# Side-chain chemistry at the interface between a minibinder and a GNAT acetyltransferase

A surface of strands, helices and charged loops poses a mixed chemical problem: a binder must cover nonpolar side chains while compensating polar groups for the water they lose. The surface examined here belonged to an acetyltransferase (GNAT) family protein from *Streptomyces* sp. PsTaAH-137.

Target sequence, possibly a single domain: MNCGPNAIRTDTVGTTGLLAVERKESRDVIGYCGLIDTGRGATGEPEIAFELLKRSQRRGYATEASLAVLEWARSSGYERLWATVWDWNTASRRVLAKIGFTETDRKEVDPVRGTTLFVTLRL

Starting minibinder, of 73 residues: QEPIEFTGKLTPESFPEMFKKLYKELEENKDDKKEARRIRRSIRTLKLMEKSYKNLKNPIQAGWLEDVDDDDQ

The predicted pose of the binder on its target:
């Protein structure tokens, strides 16, 4: 194994489902990331989801964790992933766009909480 | 920025085990105030993760865990 000191390895994903994310040197849990099947998409087209501590944002962790999950999904034969995100959550939207997701016409409006955007990525 | 890793799959069964490990670690480090504070912060984060996980029927979206406040000083 020869990844760089800051790289997360795709072989540590190993499965669908949400995975706890820890910082190695600080030895603290900062959230989770992974693939889930919410039933909102076609069979075999899971959603990527992440929730990390707000104080960990702008550090690249969400991007790094998500890219590792994407690489695992690609190597495992998945052809398409989805994600959902609140329209007002600009930081998370930026992460999703950065890793290659694009907006679709599907939206779900909640008059209290906002609009859920559905974004997708062909692998 | 420091390296990250995936340390376990979240399931209803894994949360009790993760808490047990953290509480054991806290007991082993109760005399080290810095370590105890770090571990208590991890326990609070895990509680937030479990709460979010239990609400999976509401769509989990790309987002941020909120409000890990009272031990952050």
């Amino acid at each position: 194994m020869n990844c760089g000191p800051n790289a997360i390895r795709t072989d540590t994903v190993g499965t669908t489902g949400l995975l706890a994310v820890e910082r190695k040197e600080s030895r603290d849990v900062i959230g989770y990331c992974g693939l889930i099947d919410t039933g909102r998409g076609a069979t075999g087209e899971p959603e990527i989801a992440f929730e990390l501590l707000k104080r960990s944002q702008r550090r690249g962790y969400a991007t790094e964790a998500s890219l590792a999950v994407l690489e695992w999904a690609r190597s495992s034969g998945y052809e398409r992933l989805w994600a959902t995100v609140w329209d007002w959550n600009t930081a998370s939207r930026r992460v999703l766009a950065k890793i290659g997701f694009t907006e679709t016409d599907r939206k779900e409006v909640d008059p209290v909480r906002g609009t859920t955007l559905f974004v997708t990525l062909r692998l | 920025q420091e390296p990250i890793e995936f340390t376990g799959k979240l399931t209803p069964e894994s949360f009790p085990e993760m808490f047990k490990k953290l509480y054991k670690e806290l007991e082993e480090n109760k005399d080290d105030k810095k370590e105890a504070r770090r571990i208590r912060r991890s326990i609070r984060t895990l509680k937030l993760m479990e709460k979010s996980y239990k609400n999976l029927k509401n769509p989990i979206q790309a987002g941020w865990l909120e409000d890990v406040d009272d031990d952050d000083q």

Every structure and outcome was computed, with no experimental measurement. Each variant carried mutations in the binder and was compared with the reference, the best design up to that point.

## Met49→Phe and Leu65→Gln

Met49, in the binder's second helix, lay against target Ala20, Val29, Gly31 and Tyr32. Leu65, in its C-terminal loop, covered target Glu51 to Leu53 and made backbone hydrogen bonds with Leu52 and Lys54. Predicted affinity decreased. Phe49 reached target Ile30 but left Ala20 and Tyr32, while Gln65 held no steady contact. Either loss could have been responsible.

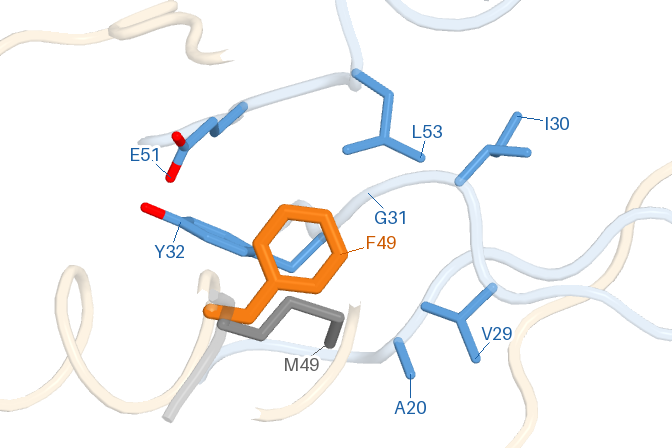
Met49→Phe, with the old side chain gray, the new one orange and target residues, including Ala20, Val29 and Tyr32, blue. The close-ups each come from a single predicted structure, whose polar contacts are dashed; the discussion ignores those that don't recur across predictions.

## Leu10→Trp

Binder Leu10, just beyond the first strand, touched target Leu18 and Tyr32 and paired with the Leu18 backbone. The modelled interface deteriorated sharply. Trp10 met target Ala20 instead and lost the backbone bond, suggesting that the indole was too bulky.

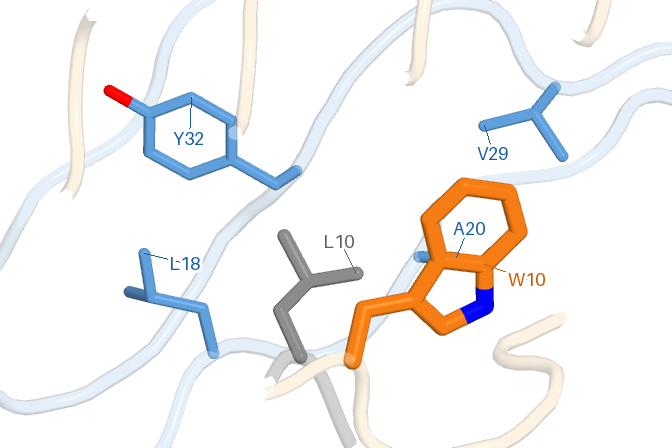
Leu10→Trp beside target Leu18, Ala20, Val29 and Tyr32.

## Ile4→His and Leu65→Trp

Ile4, on the binder's strand, sat among target residues including Val21, Tyr61 and Ala65, while binder Leu65 adjoined target Glu51 to Lys54. By the model, this variant was far less likely to bind. It could not be placed reliably, so no contacts explained the result.

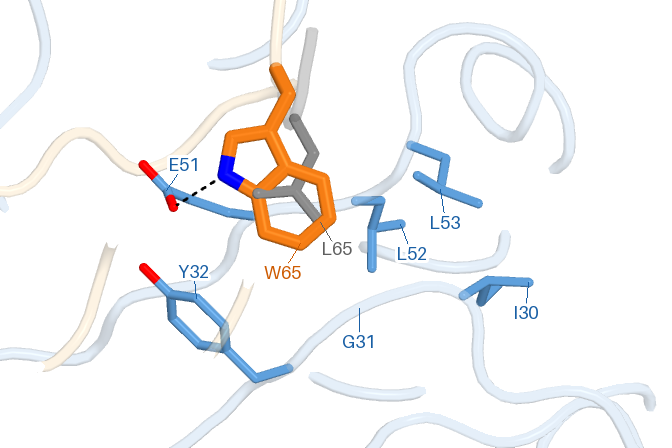
Leu65→Trp with target Tyr32, Glu51, Leu52 and Leu53.

## Val68→Asp

Val68, in the binder's tail, had no persistent target partner. Predicted affinity was essentially unchanged. Asp68 was equally unengaged, its charge probably remaining in solvent.

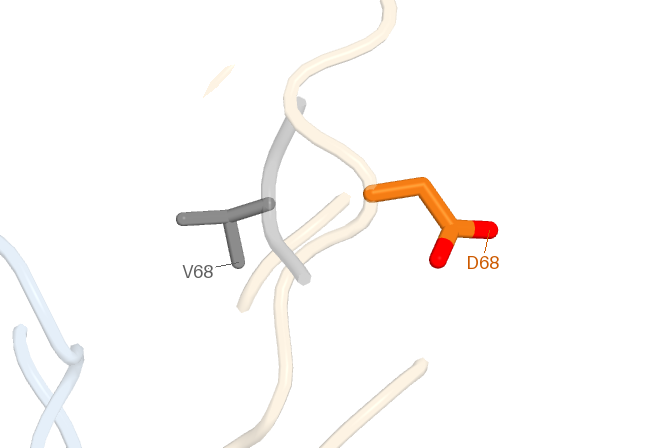
Val68→Asp, with the old binder superimposed on the new pose and no target residue near enough to draw.

## Thr45→Ser

Thr45, in the binder's second helix, rested on target Val29, Ile30 and Leu53. The mutation was predicted to destabilize the complex. Serine retained only Leu53, implying that threonine's methyl group supplied useful packing.

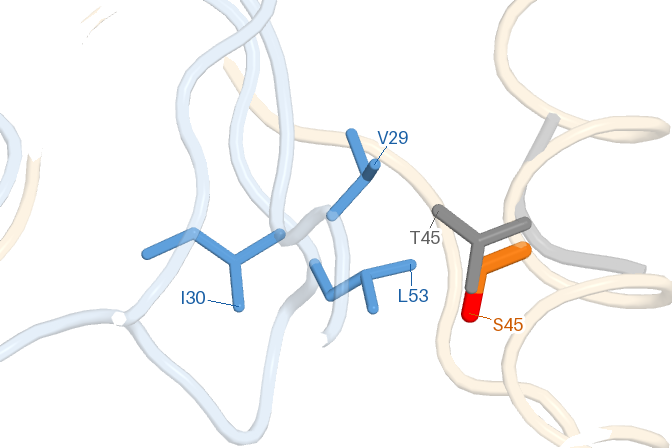
Thr45→Ser facing target Val29, Ile30 and Leu53.

## Lys9→Glu, Ser42→Asn and Leu56→Ile

Binder Lys9 touched target Leu19 and bonded to the Thr16 backbone. On the binder's second helix, Ser42 grazed target Arg27 to Val29, and Leu56 met target Leu18. The modelled interface was comparable to the reference. Asn42 gained hydrogen bonds to the target backbone at Arg27 and Val29, but Glu9 and Ile56 made only marginal contact, so gains and losses may have cancelled.

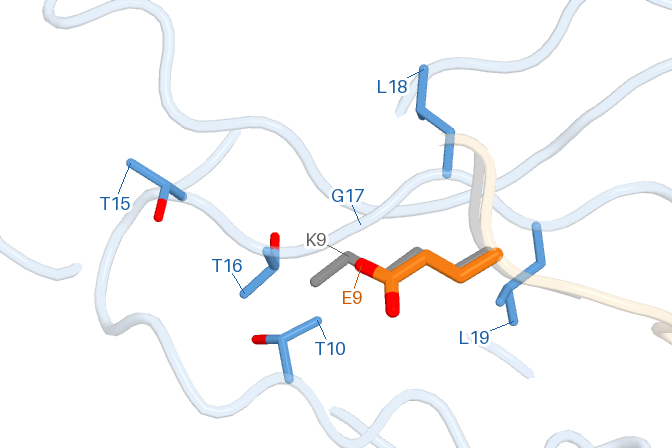
Lys9→Glu near target Thr16, Gly17, Leu18 and Leu19.

## Gln61→Asn

Gln61, in the binder's C-terminal loop, contacted target Val85 and Trp86, bonding to the latter's backbone. Shortening it left predicted affinity about level. Asn61 merely brushed target Arg40 and Thr84, so the original contacts appeared dispensable.

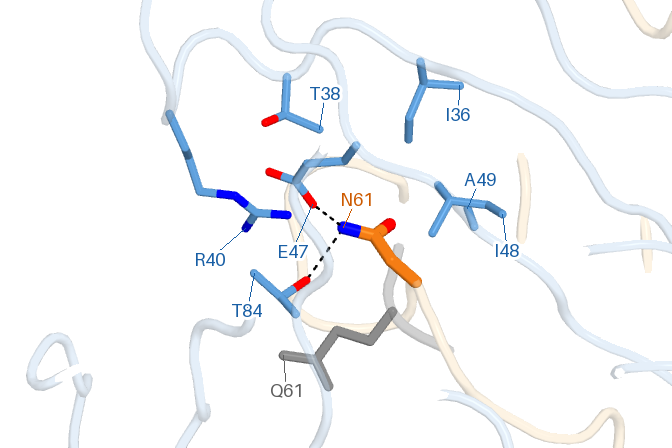
Gln61→Asn among target Ile36, Arg40, Glu47 and Thr84.

## Ile4→Phe, Glu35→Asp and Arg38→Ile

Binder Ile4 occupied the patch around target Val21, while the binder's helical Glu35 and Arg38 engaged target Arg27, through a salt bridge and a hydrogen bond to its backbone respectively. The mutations were predicted to diminish binding greatly. Phe4 lost target Glu22 and Arg23, and both polar links to Arg27 disappeared. Their separate costs could not be resolved.

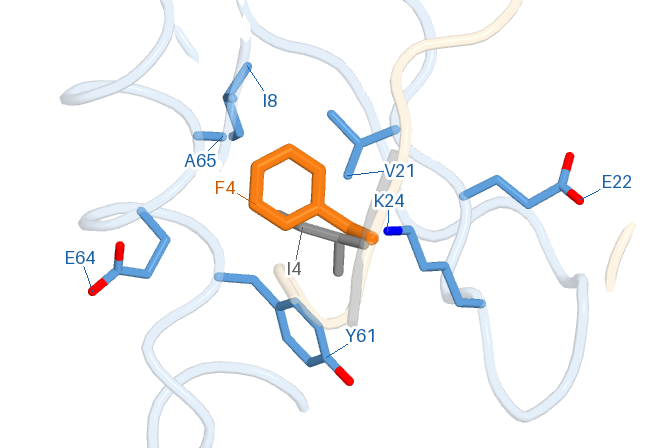
Ile4→Phe against target Ile8, Val21, Tyr61 and Ala65.

## Ile60→Pro and Trp64→Glu

In the binder's C-terminal loop, Ile60 touched target Ala49, and Trp64 spanned a target patch including Leu52, Lys54, Gln57 and Ala91, with a hydrogen bond to Ser92. Predicted affinity increased, and this variant replaced the starting design as the reference. Pro60 settled on target Thr84, Val85 and Trp86, while the new glutamate kept Lys54 and Gln57. Proline may have stiffened the loop, and a carboxylate may have suited the nearby lysine, but neither was tested alone.

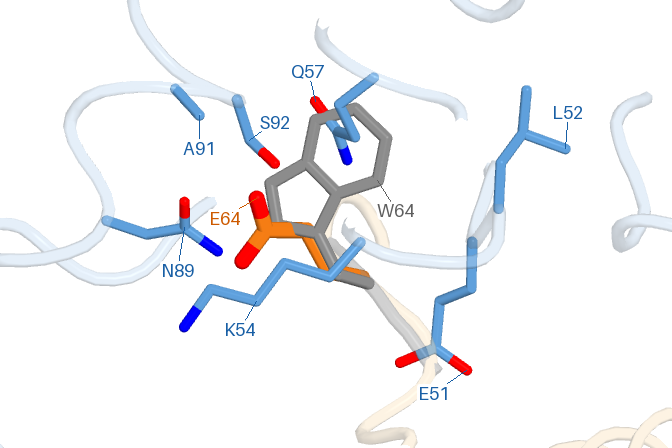
Trp64→Glu with target Leu52, Lys54, Gln57 and Ser92.

## Pro59→His

Pro59, in the same binder loop, leaned on target Arg40 and Thr84. The modelled interface improved, and His59 was carried forward. Histidine itself only skimmed the target, but binder Glu2 gained a salt bridge to target Arg23, binder Ser52 a hydrogen bond to target Tyr32, and binder Tyr53 contact with target Leu18. The benefit was perhaps indirect, arising from a freer backbone.

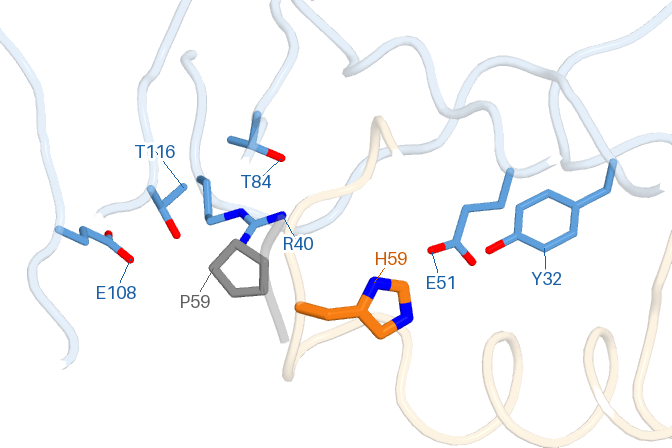
Pro59→His near target Tyr32, Arg40, Glu51 and Thr84.

## Glu2→Asp and Asn58→Glu

Near the binder's N-terminus, Glu2 paired with target Arg23 and hydrogen-bonded to Glu25 and Ser26. Binder Asn58, ending the second helix, bonded through its backbone to target Arg113. Predicted binding scarcely moved, and the reference stood. Asp2 added a bond to the target Lys24 backbone but lost the salt bridge, plausibly an even trade. Glu58 preserved its backbone bond.

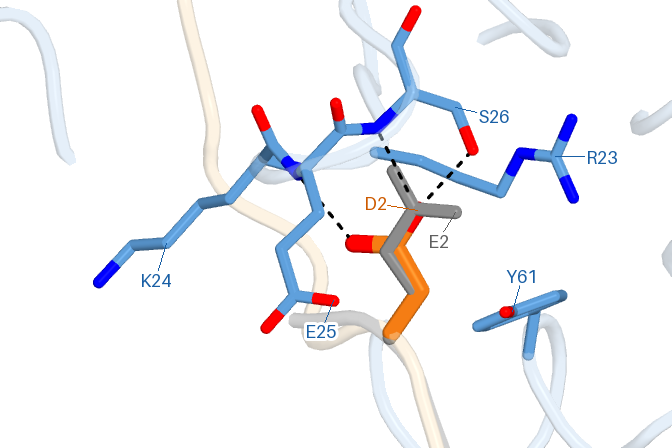
Glu2→Asp beside target Arg23 to Ser26 and Tyr61.

## Thr45→Val

Binder Thr45 still lay on target Val29, Ile30 and Leu53. Valine was predicted to leave the complex about as stable and was not adopted here. It kept all these partners. Taken with the serine result, this suggested that branched shape mattered more than the hydroxyl.

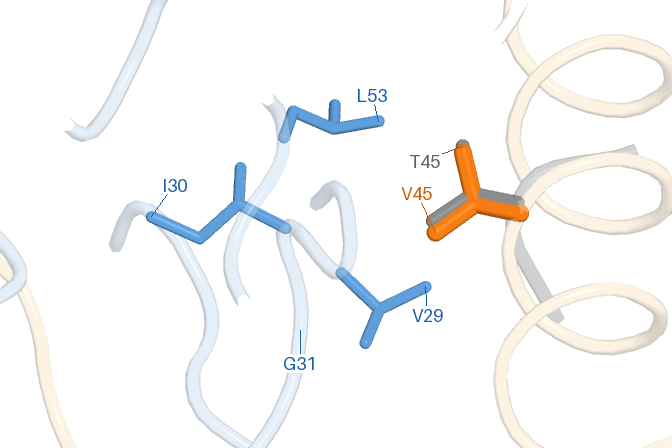
Thr45→Val facing target Val29, Ile30, Gly31 and Leu53.

## Ile4→Leu, Met49→Leu and His59→Met

Binder Ile4 and Met49 covered the patches around target Val21 and Tyr32 respectively, whereas His59 hardly engaged the target. Predicted affinity decreased steeply. Leu4 lost target Ile8, Glu22 and Ala65, and Leu49 lost target Ala20 and Val29, although Met59 reached target Trp86. Hydrophobicity apparently could not substitute for shape, though no single mutation could be blamed.

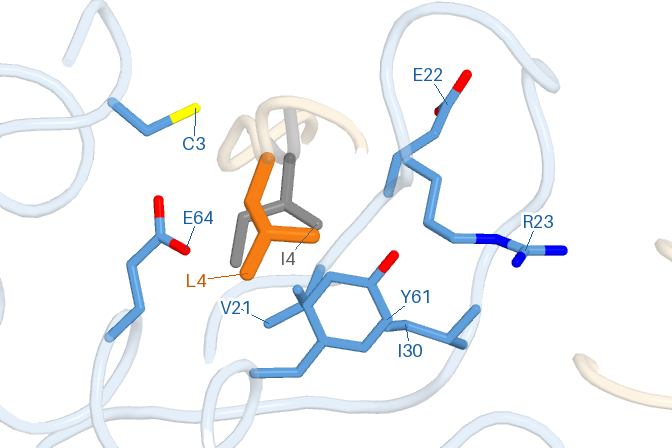
Ile4→Leu among target Val21, Arg23, Tyr61 and Glu64.

## Glu5→His, Leu10→Thr and Ala62→Phe

Binder Glu5, Leu10 and Ala62 made backbone bonds with target Glu22, Leu18 and Thr84 respectively. The leucine also covered target Leu18, Ala20 and Tyr32, and the alanine Phe50, Val85 and Leu96. The combination was predicted to destabilize the complex severely. His5 and Thr10 kept their backbone bonds, but Thr10 lost the nonpolar packing, and Phe62 gave up target Thr84 while gaining neighbours such as Ile48 and Val95. Either loss may have contributed.

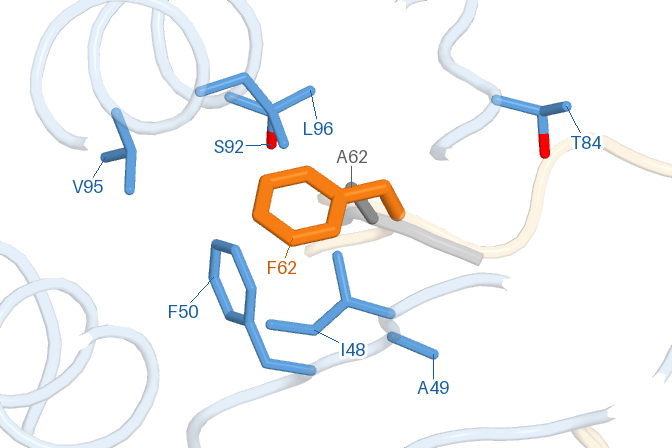
Ala62→Phe with target Ile48, Phe50, Thr84 and Leu96.

## Glu2→Asp, Ser42→Asn and Thr45→Val

Binder Glu2 engaged target Arg23, Glu25 and Ser26, Ser42 lightly touched target Asp28 and Val29, and Thr45 met target Val29, Ile30 and Leu53. Together the mutations were predicted to boost binding, and all entered the reference. Asp2 now bonded to the target Lys24 backbone without surrendering the salt bridge, Asn42 bonded to the target backbone at Arg27 and Val29, and Val45 preserved the packing. The added hydrogen bonds may have helped, but each mutation had already appeared in a neutral variant, so the gain seemed to depend on context.

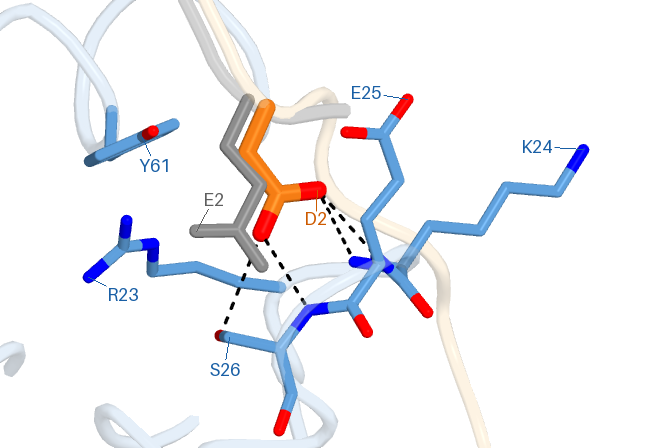
Glu2→Asp with target Arg23, Lys24, Glu25, Ser26 and Tyr61.

## Gly63→Lys

Gly63, in the binder's C-terminal loop, bonded through its backbone to target Phe50 and Ser92. The variant was about as likely to bind, by the model, and was not retained. Lys63 kept the Phe50 bond and formed a salt bridge with target Glu51, perhaps offset by desolvation and loss of the Ser92 bond.

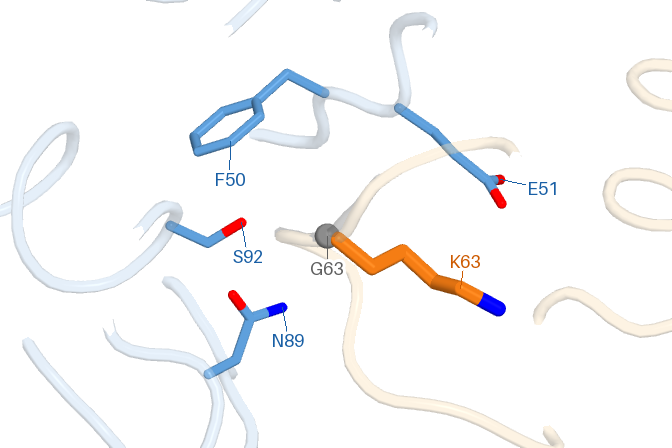
Gly63→Lys near target Phe50, Glu51, Asn89 and Ser92.

## The resulting design and the target's preferences

The best design combined Glu2→Asp, Ser42→Asn, Thr45→Val, Pro59→His, Ile60→Pro and Trp64→Glu. Its interface was modelled with confidence, and its predicted affinity was far above that of the starting design.

Final sequence: QDPIEFTGKLTPESFPEMFKKLYKELEENKDDKKEARRIRRNIRVLKLMEKSYKNLKNHPQAGELEDVDDDDQ

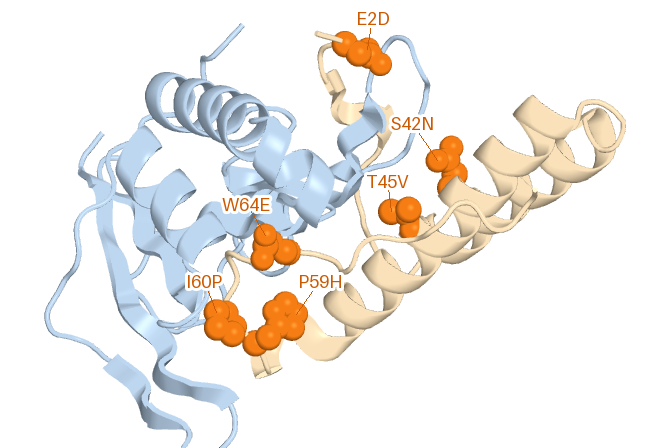
The whole final complex, with the target pale blue, the binder pale orange and side chains that differ from the start as orange spheres.

The predictions favored a binder whose N-terminal segment paired with the target backbone from Leu18 to Lys24, with binder Ile4, Phe6 and Leu10 covering adjacent nonpolar surface and an acidic residue at position 2 facing target Arg23. On the binder's second helix, they favored flexible Met49 and a β-branched residue at 45, with an amide at 42 able to reach the target backbone. In its C-terminal loop, the preferred arrangement set Pro60, introduced alongside Glu64, on target Thr84 to Trp86, small Ala62 against target Phe50, and aliphatic Leu65 along target Glu51 to Lys54.

The predictions argued against tryptophan at binder position 10 and serine at 45. Replacements of binder Ile4, Met49, Ala62 or Leu65 were also disfavored, even by other hydrophobic residues, although that evidence came only from combined mutations.